Substitutions in a minibinder against HutD

The starting design is an 89-residue helical minibinder directed at the histidine utilization protein HutD from Pseudomonadota.

Target sequence: MTVQRFSQESATATAWKNGGGSTREIGSWPPGSGLDDFDWRVSIATIEASGPFSVFTGVDRTIMLLAGDGVQLRGEGVKHLLDTLHEPFAFSGDVAIQCTLLGGESTDFNVMSRRGRCRAEVRIVEDRPALLQRSRRGLLMSIDGHWRVSGSQLTQGQGIWWADEAQEWDLEPASRGARLVVVDIHDADEIESSP

Starting design: KGYEDMTKEEAKKELRKLAEEFKKIMKEGEELKERAERGEASEEEIEEFKKNFRELMERIWSFYAYFLLDKELVQLMQKLMPDYFAGYQ

Predicted structure:
């Protein structure tokens, strides 16, 4: 399939074995890949207790606070306070991370990409029209308010992701103060052919 | 005895104890879940298990948080209780 529509609310939550939270997988590439062999993966977690993150050797990660009071992340070479909504933070999945809740539960957006196979860039488009140029792989999600994406409506928590065909998207805010997260995925072939 | 008073060998002993408790409570949780799906678990049983599970997770977290920078102990924790480290998948 060329384009996949999703909703955060309808995505299946999988509880962590340590009971500290759950993860909603939004998309994983290539089809049929799991946690050990994805090229890239996007998920949304609800963190309900302080505890460790899984280690993903050879994977780069970006985390972003969607709701709650946030978390503190600590590990070798990592000391970061993730308490500002919609502010991406990149770190290596090689690092064992201790995650401390700053208050109640935290809802967090996560992008993972396998180093050497692809690279993810995460950015926020806020309250302004934009054109997403030709992109072969990526994801869009409304993180605040409503958006119109090439005529399709997205309410908060709704989005689309695509792979295998270049896409061009007209991005228009459809409510005041709207925010959209944009994930661009660049693979080795795409990177090598870029001027 | 507090963590600051433990030798490395005492800390390893405590960790192995936590790991055995973790394995036991995970098994108890699986068995309770199966019974609950058959309507064979009381609300009181489920609530008591949740309390015991939460208390054990807090004890394991206290150990892990204190020994964050001790690579040998963290590696041993990961080896002995890999499912504890299965967060944010």
């Amino acid at each position: 399939m060329t384009v996949q529509r999703f909703s955060q609310e309808s995505a299946t939550a999988t509880a962590w074995k340590n009971g500290g939270g759950s993860t909603r997988e939004i998309g994983s590439w290539p089809p049929g890949s799991g946690l050990d062999d994805f090229d890239w993966r996007v998920s949304i977690a609800t963190i309900e207790a302080s505890g460790p993150f899984s280690v993903f050797t050879g994977v780069d990660r970006t985390i972003m606070l969607l709701a709650g009071d946030g978390v503190q992340l600590r590990g070798e070479g990592v000391k970061h306070l993730l308490d500002t909504l919609h502010e991406p933070f990149a770190f290596s999945g090689d690092v064992a991370i201790q995650c401390t809740l700053l208050g109640g539960e935290s809802t967090d957006f996560n992008v993972m990409s396998r180093r050497g196979r692809c690279r993810a860039e995460v950015r926020i488009v806020e309250d302004r029209p934009a054109l997403l140029q030709r992109s072969r792989r990526g994801l869009l999600m409304s993180i605040d308010g409503h958006w119109r994406v090439s005529g399709s409506q997205l309410t908060q928590g709704q989005g689309i992701w695509w792979a295998d065909e270049a896409q061009e998207w007209d991005l228009e805010p459809a409510s005041r103060g709207a925010r959209l997260v944009v994930v661009d995925i660049h693979d080795a072939d795409e990177i090598e052919s870029s001027p | 005895k507090g963590y600051e008073d433990m030798t490395k060998e005492e800390a390893k002993k405590e960790l192995r104890k936590l790991a055995e408790e973790f394995k036991k409570i995970m098994k108890e949780g699986e068995e309770l879940k199966e019974r609950a799906e058959r309507g064979e678990a009381s609300e009181e049983e489920i609530e008591e298990f949740k309390k015991n599970f939460r208390e054990l997770m807090e004890r394991i977290w206290s150990f892990y948080a204190y020994f964050l920078l001790d690579k040998e102990l963290v590696q041993l924790m990961q080896k002995l209780m890999p499912d504890y480290f299965a967060g944010y998948q």

The binder rests mostly on target loops. Its W61, Y64 and L68 gather around target Q98, while its K71 and D83 form salt bridges with target E76 and K17, respectively. Its C-terminal loop runs along target P52 and S54, placing binder Y88 in a largely nonpolar pocket lined by target W16, A45, I47, F53 and I63. All structures and outcomes here are computed, so experiments might show something different.

1. Q: What happens when K71N, in helix 3, accompanies Y88R, in the terminal loop? A: The pair is predicted to impair binding. N71 loses the salt bridge to target E76, and R88 gives up tyrosine's pocket packing, only grazing target W16, T23, S54 and F56. Either loss could be responsible. The starting design remains the baseline, the best design so far.

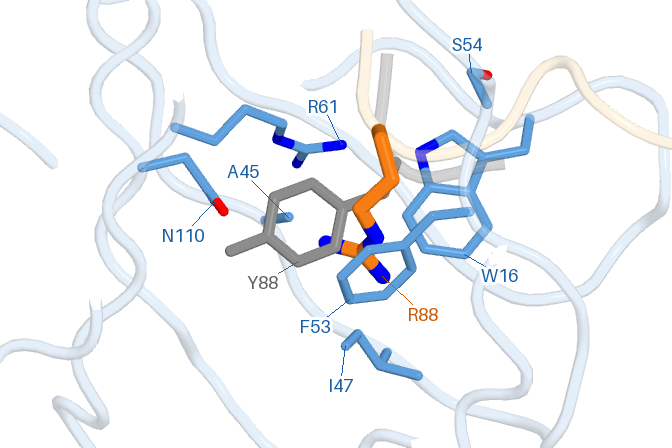
Y88R, with the old side chain in gray, the new one in orange, and target residues including W16, I47 and F53 in blue. These views use one predicted model apiece and draw its polar contacts as dashes; the description keeps to bonds found in a majority of the models.

2. Q: How does Y88M compare? A: It is about level by the score and is not kept. Methionine retains most of the pocket contacts, losing those to target D108 while its backbone hydrogen-bonds to target R61. A flexible nonpolar side chain can apparently stand in for the ring.

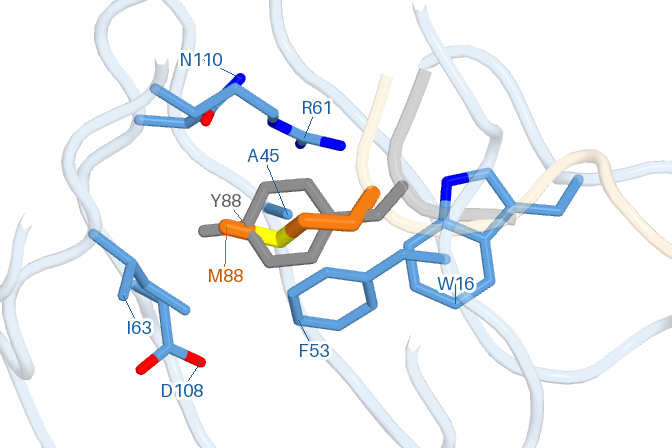
Y88M among target W16, A45, F53, R61 and I63.

3. Q: What does A86S do in the terminal loop? A: It is predicted to improve binding and enters the baseline. Alanine only brushes the target, whereas serine lies against target K17 and hydrogen-bonds to the backbone of K17 and N18. The small hydroxyl probably helps by pairing with exposed backbone in this target loop.

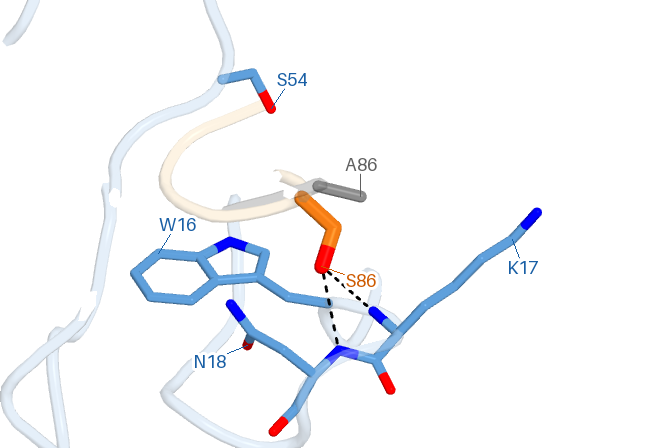
A86S beside target W16, K17, N18 and S54.

4. Q: With S86 in place, how does Y88R fare alone? A: This variant is inferior by the score and is dropped. Arginine makes new hydrogen bonds to target A49, P52 and S54, but leaves A45, I63, D108 and N110. Binder S86 also loses its hydrogen bonds. A long, charged side chain may suit the pocket poorly and disturb the surrounding loop.

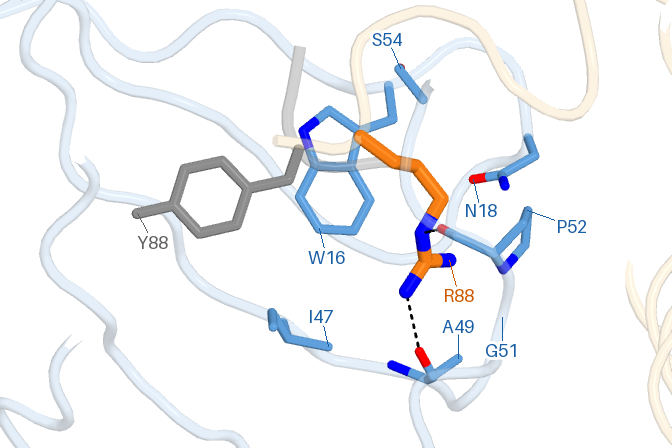
Y88R with target W16, N18, A49, P52 and S54.

5. Q: What comes of M26L, in helix 1, together with Q89M at the C-terminus? A: Predicted binding is essentially unchanged, and the baseline stands. Binder position 26 skims target K17 either way. M89 gives up glutamine's contacts with target L35, R41 and S54, though new packing elsewhere, such as binder Q78 against target V55, may compensate.

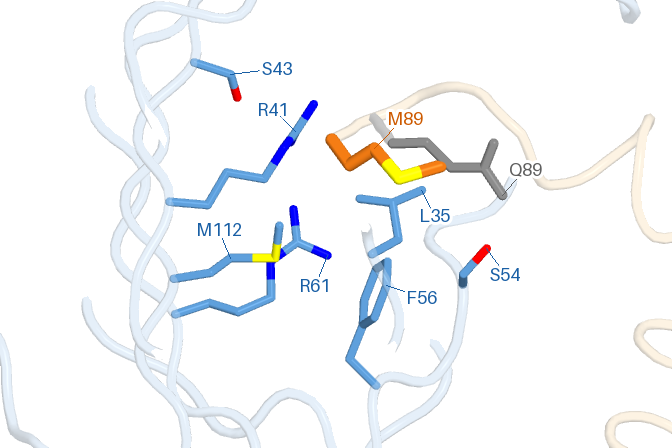
Q89M with target L35, R41, S54 and R61.

6. Q: What is the effect of V74M in the binder's helix 3? A: It is predicted to impair binding, so valine stays. Valine's faint contact with target A96 disappears, and binder L68 separates from target R74 and G75. The longer side chain may act indirectly, by unsettling nearby packing.

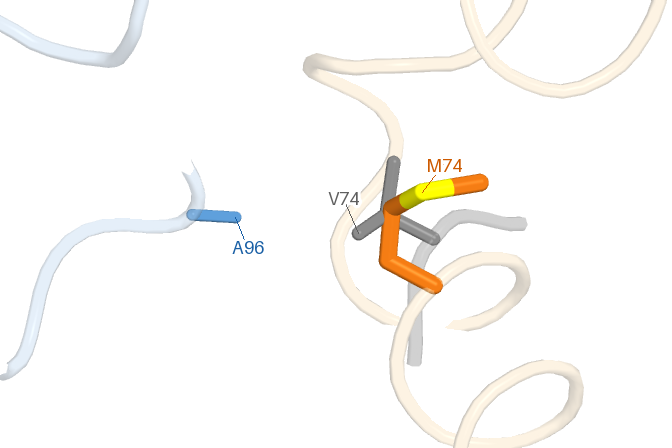
V74M with target A96.

7. Q: How do M26Q and the terminal-loop substitution Y84F fare together? A: By the score, the pair is inferior, and neither is kept. Q26 loses a light contact with target K17, while F84 preserves tyrosine's packing against target P52 and its backbone hydrogen bond to N18. Binder L68 leaves target G75, but these small shifts do not clearly explain the result.

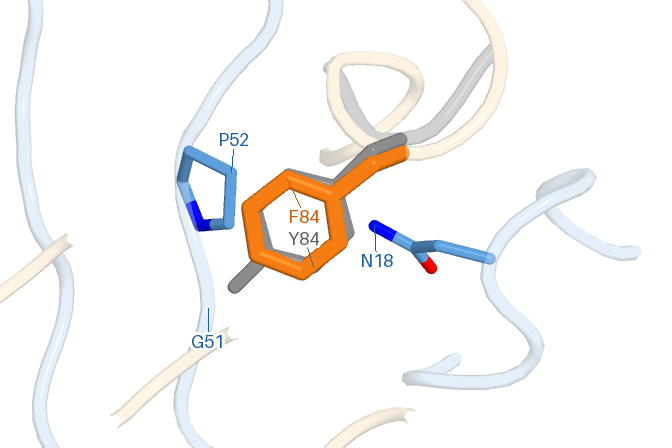
Y84F beside target N18, G51 and P52.

8. Q: What follows from F85S and S86L, neighbors in the terminal loop? A: They are predicted to impair binding severely and are discarded. S85 lacks the ring that rests on target P52. L86 trades serine's hydrogen bonds to target K17 and N18 for contacts around W16, P52 and F53, and binder G87 loses its bonds to target S54. The loop seems to settle differently, though neither substitution can be blamed alone.

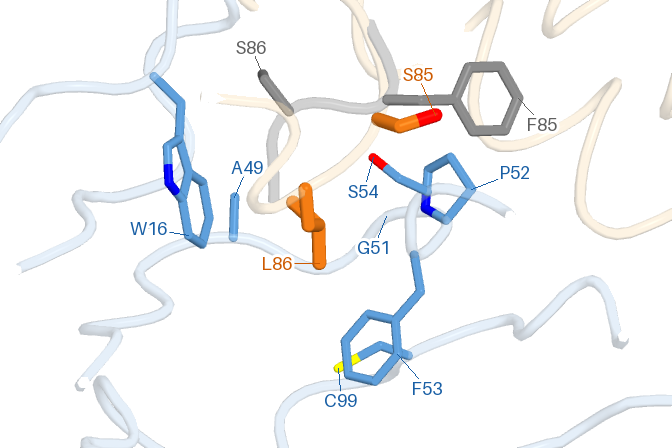
F85S and S86L, with the old binder laid onto the new pose, near target W16, P52, F53 and S54.

9. Q: What does D83G do in the same loop? A: The variant is inferior by the score, so aspartate stays. Glycine loses the packing and salt bridge with target K17. The missing charge pair is a likely cause, and added backbone flexibility may contribute.

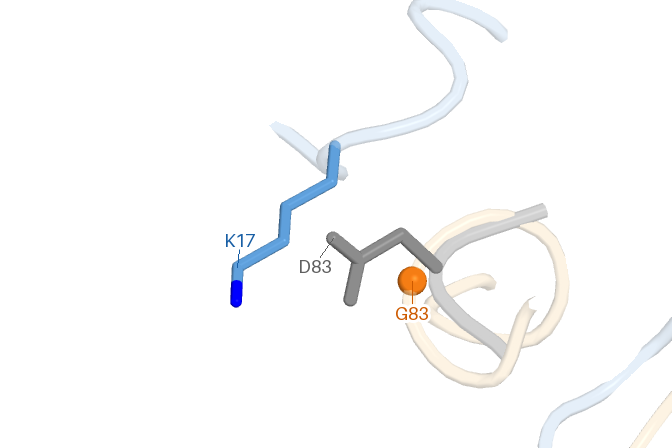
D83G with target K17.

10. Q: How does W61F, in helix 2, compare? A: It is superior by the score and joins S86 in the baseline. Phenylalanine meets target S50, G51 and Q98 just as tryptophan does. Elsewhere, binder L69 gains contact with target E76, and binder Y88 regains target I47. The smaller ring may let the binder seat more snugly.

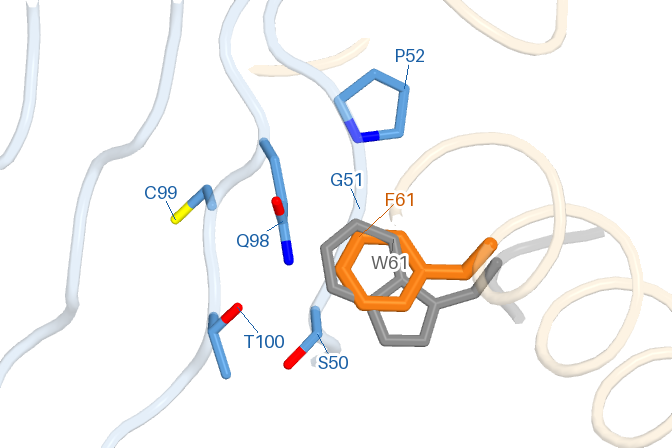
W61F beside target S50, G51 and Q98.

11. Q: What happens with Q89I at the C-terminus? A: Predicted binding hardly moves, and glutamine is retained. Isoleucine keeps contact with target L35 and F56 and adds T23, but cannot make the side-chain hydrogen bond to S54. Binder S86 also loses its bond to target N18. Gains and losses appear to cancel.

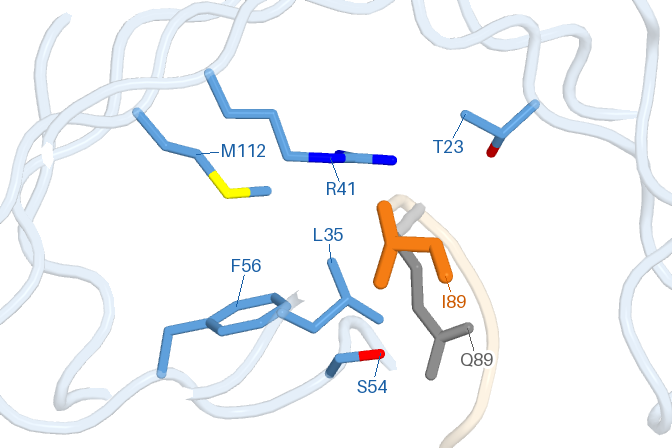
Q89I with target T23, L35, S54 and F56.

12. Q: What does Q89N do at that position? A: The score puts it about even with the baseline, which stands. Asparagine hydrogen-bonds to target T23 instead of S54 and still lies against L35 and F56. The chain end seems tolerant of both polar and nonpolar side chains.

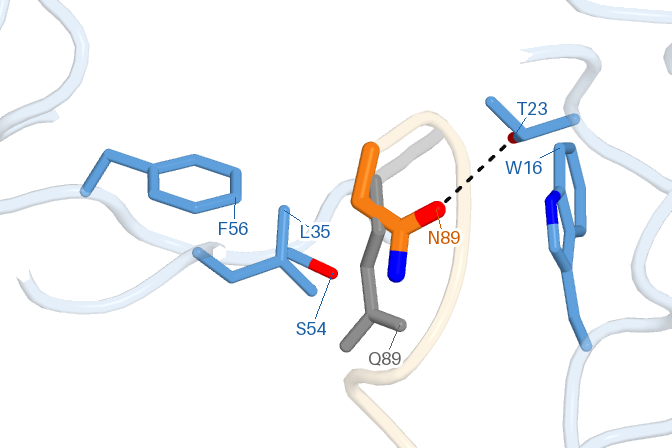
Q89N with target T23, L35, S54 and F56.

13. Q: What comes of L68I, in the loop after helix 2, together with Y88N? A: The pair is predicted to improve binding, and both enter the baseline. I68 shifts from target R74 and G75 to A96 and I97, keeping Q98. N88 gives up much of the pocket but stays against target W16 and F53, hydrogen-bonding to P52 and S54. Binder S86 loses its bonds to target K17 and N18. Branched nonpolar packing, a short amide pairing with target backbone, or both may outweigh the losses; no variant separates them.

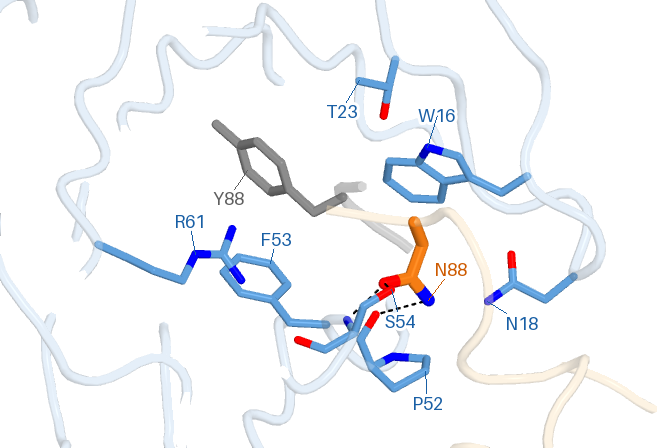
Y88N among target W16, P52, F53 and S54.

14. Q: What is the effect of K27E in helix 1? A: It leaves predicted binding about the same and is not adopted. Neither side chain makes lasting contact with the target, which probably explains why reversing the charge matters so little.

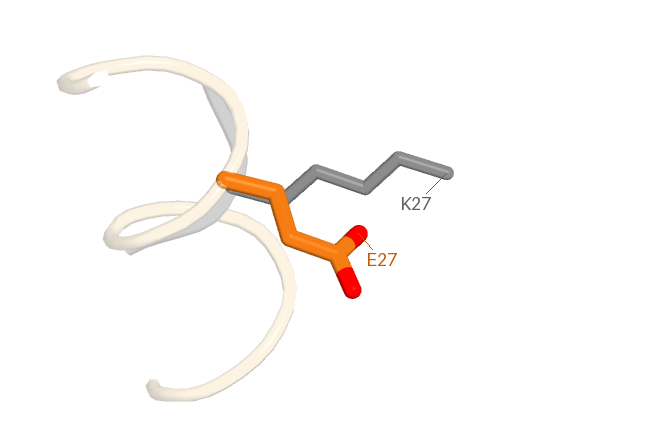
K27E, with no target residue close enough to draw.

15. Q: How does I68Q fare? A: Glutamine is predicted to impair binding, so isoleucine stays. Q68 hydrogen-bonds to the backbone of target R74 and A96 but loses packing against A96 and I97, and binder L69 leaves target G75. Nonpolar packing appears more useful here than the added hydrogen bonds.

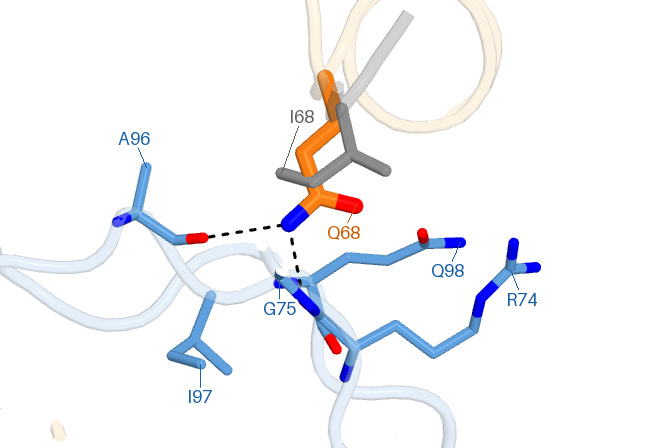
I68Q beside target R74, G75, A96, I97 and Q98.

The best design overall is variant 13, which carries W61F, L68I, A86S and Y88N. By the score it is far superior to the start, and its interface is predicted with confidence.

Final design: KGYEDMTKEEAKKELRKLAEEFKKIMKEGEELKERAERGEASEEEIEEFKKNFRELMERIFSFYAYFILDKELVQLMQKLMPDYFSGNQ

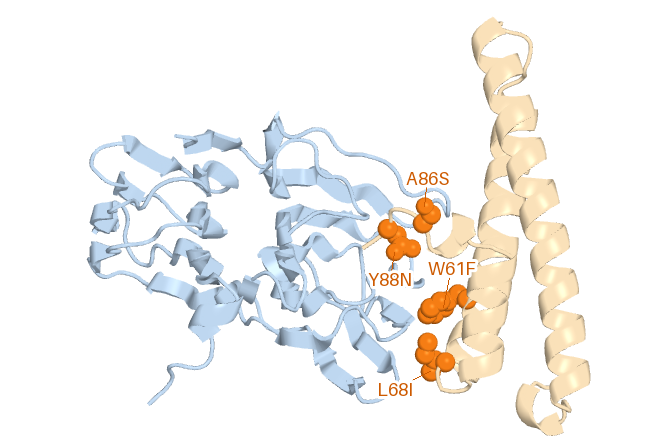
The final complex, with the target in pale blue, the binder in pale orange, and side chains that differ from the start as orange spheres.

Against HutD, the predictions favor a binder that combines nonpolar packing with a hydrogen-bonded terminal loop. The packing comes from phenylalanine rather than tryptophan at binder position 61, the ring of Y64, and a branched nonpolar residue at 68, together covering target S50 to P52 and A96 to Q98. In the binder's loop, they favor an acidic residue at 83 facing target K17, and serine over alanine at 86, although serine's hydrogen bonds do not persist in the final design. Binder Y84 and F85 remain against target P52. Binder position 88 accepts tyrosine or methionine in the pocket or, alongside I68, asparagine bonded to target P52 and S54. Binder positions 27 and 89 tolerate the substitutions tried.

The predictions disfavor arginine at binder position 88, glycine at 83, glutamine at 68 and methionine at 74, as well as M26Q with Y84F and, most strongly, F85S with S86L.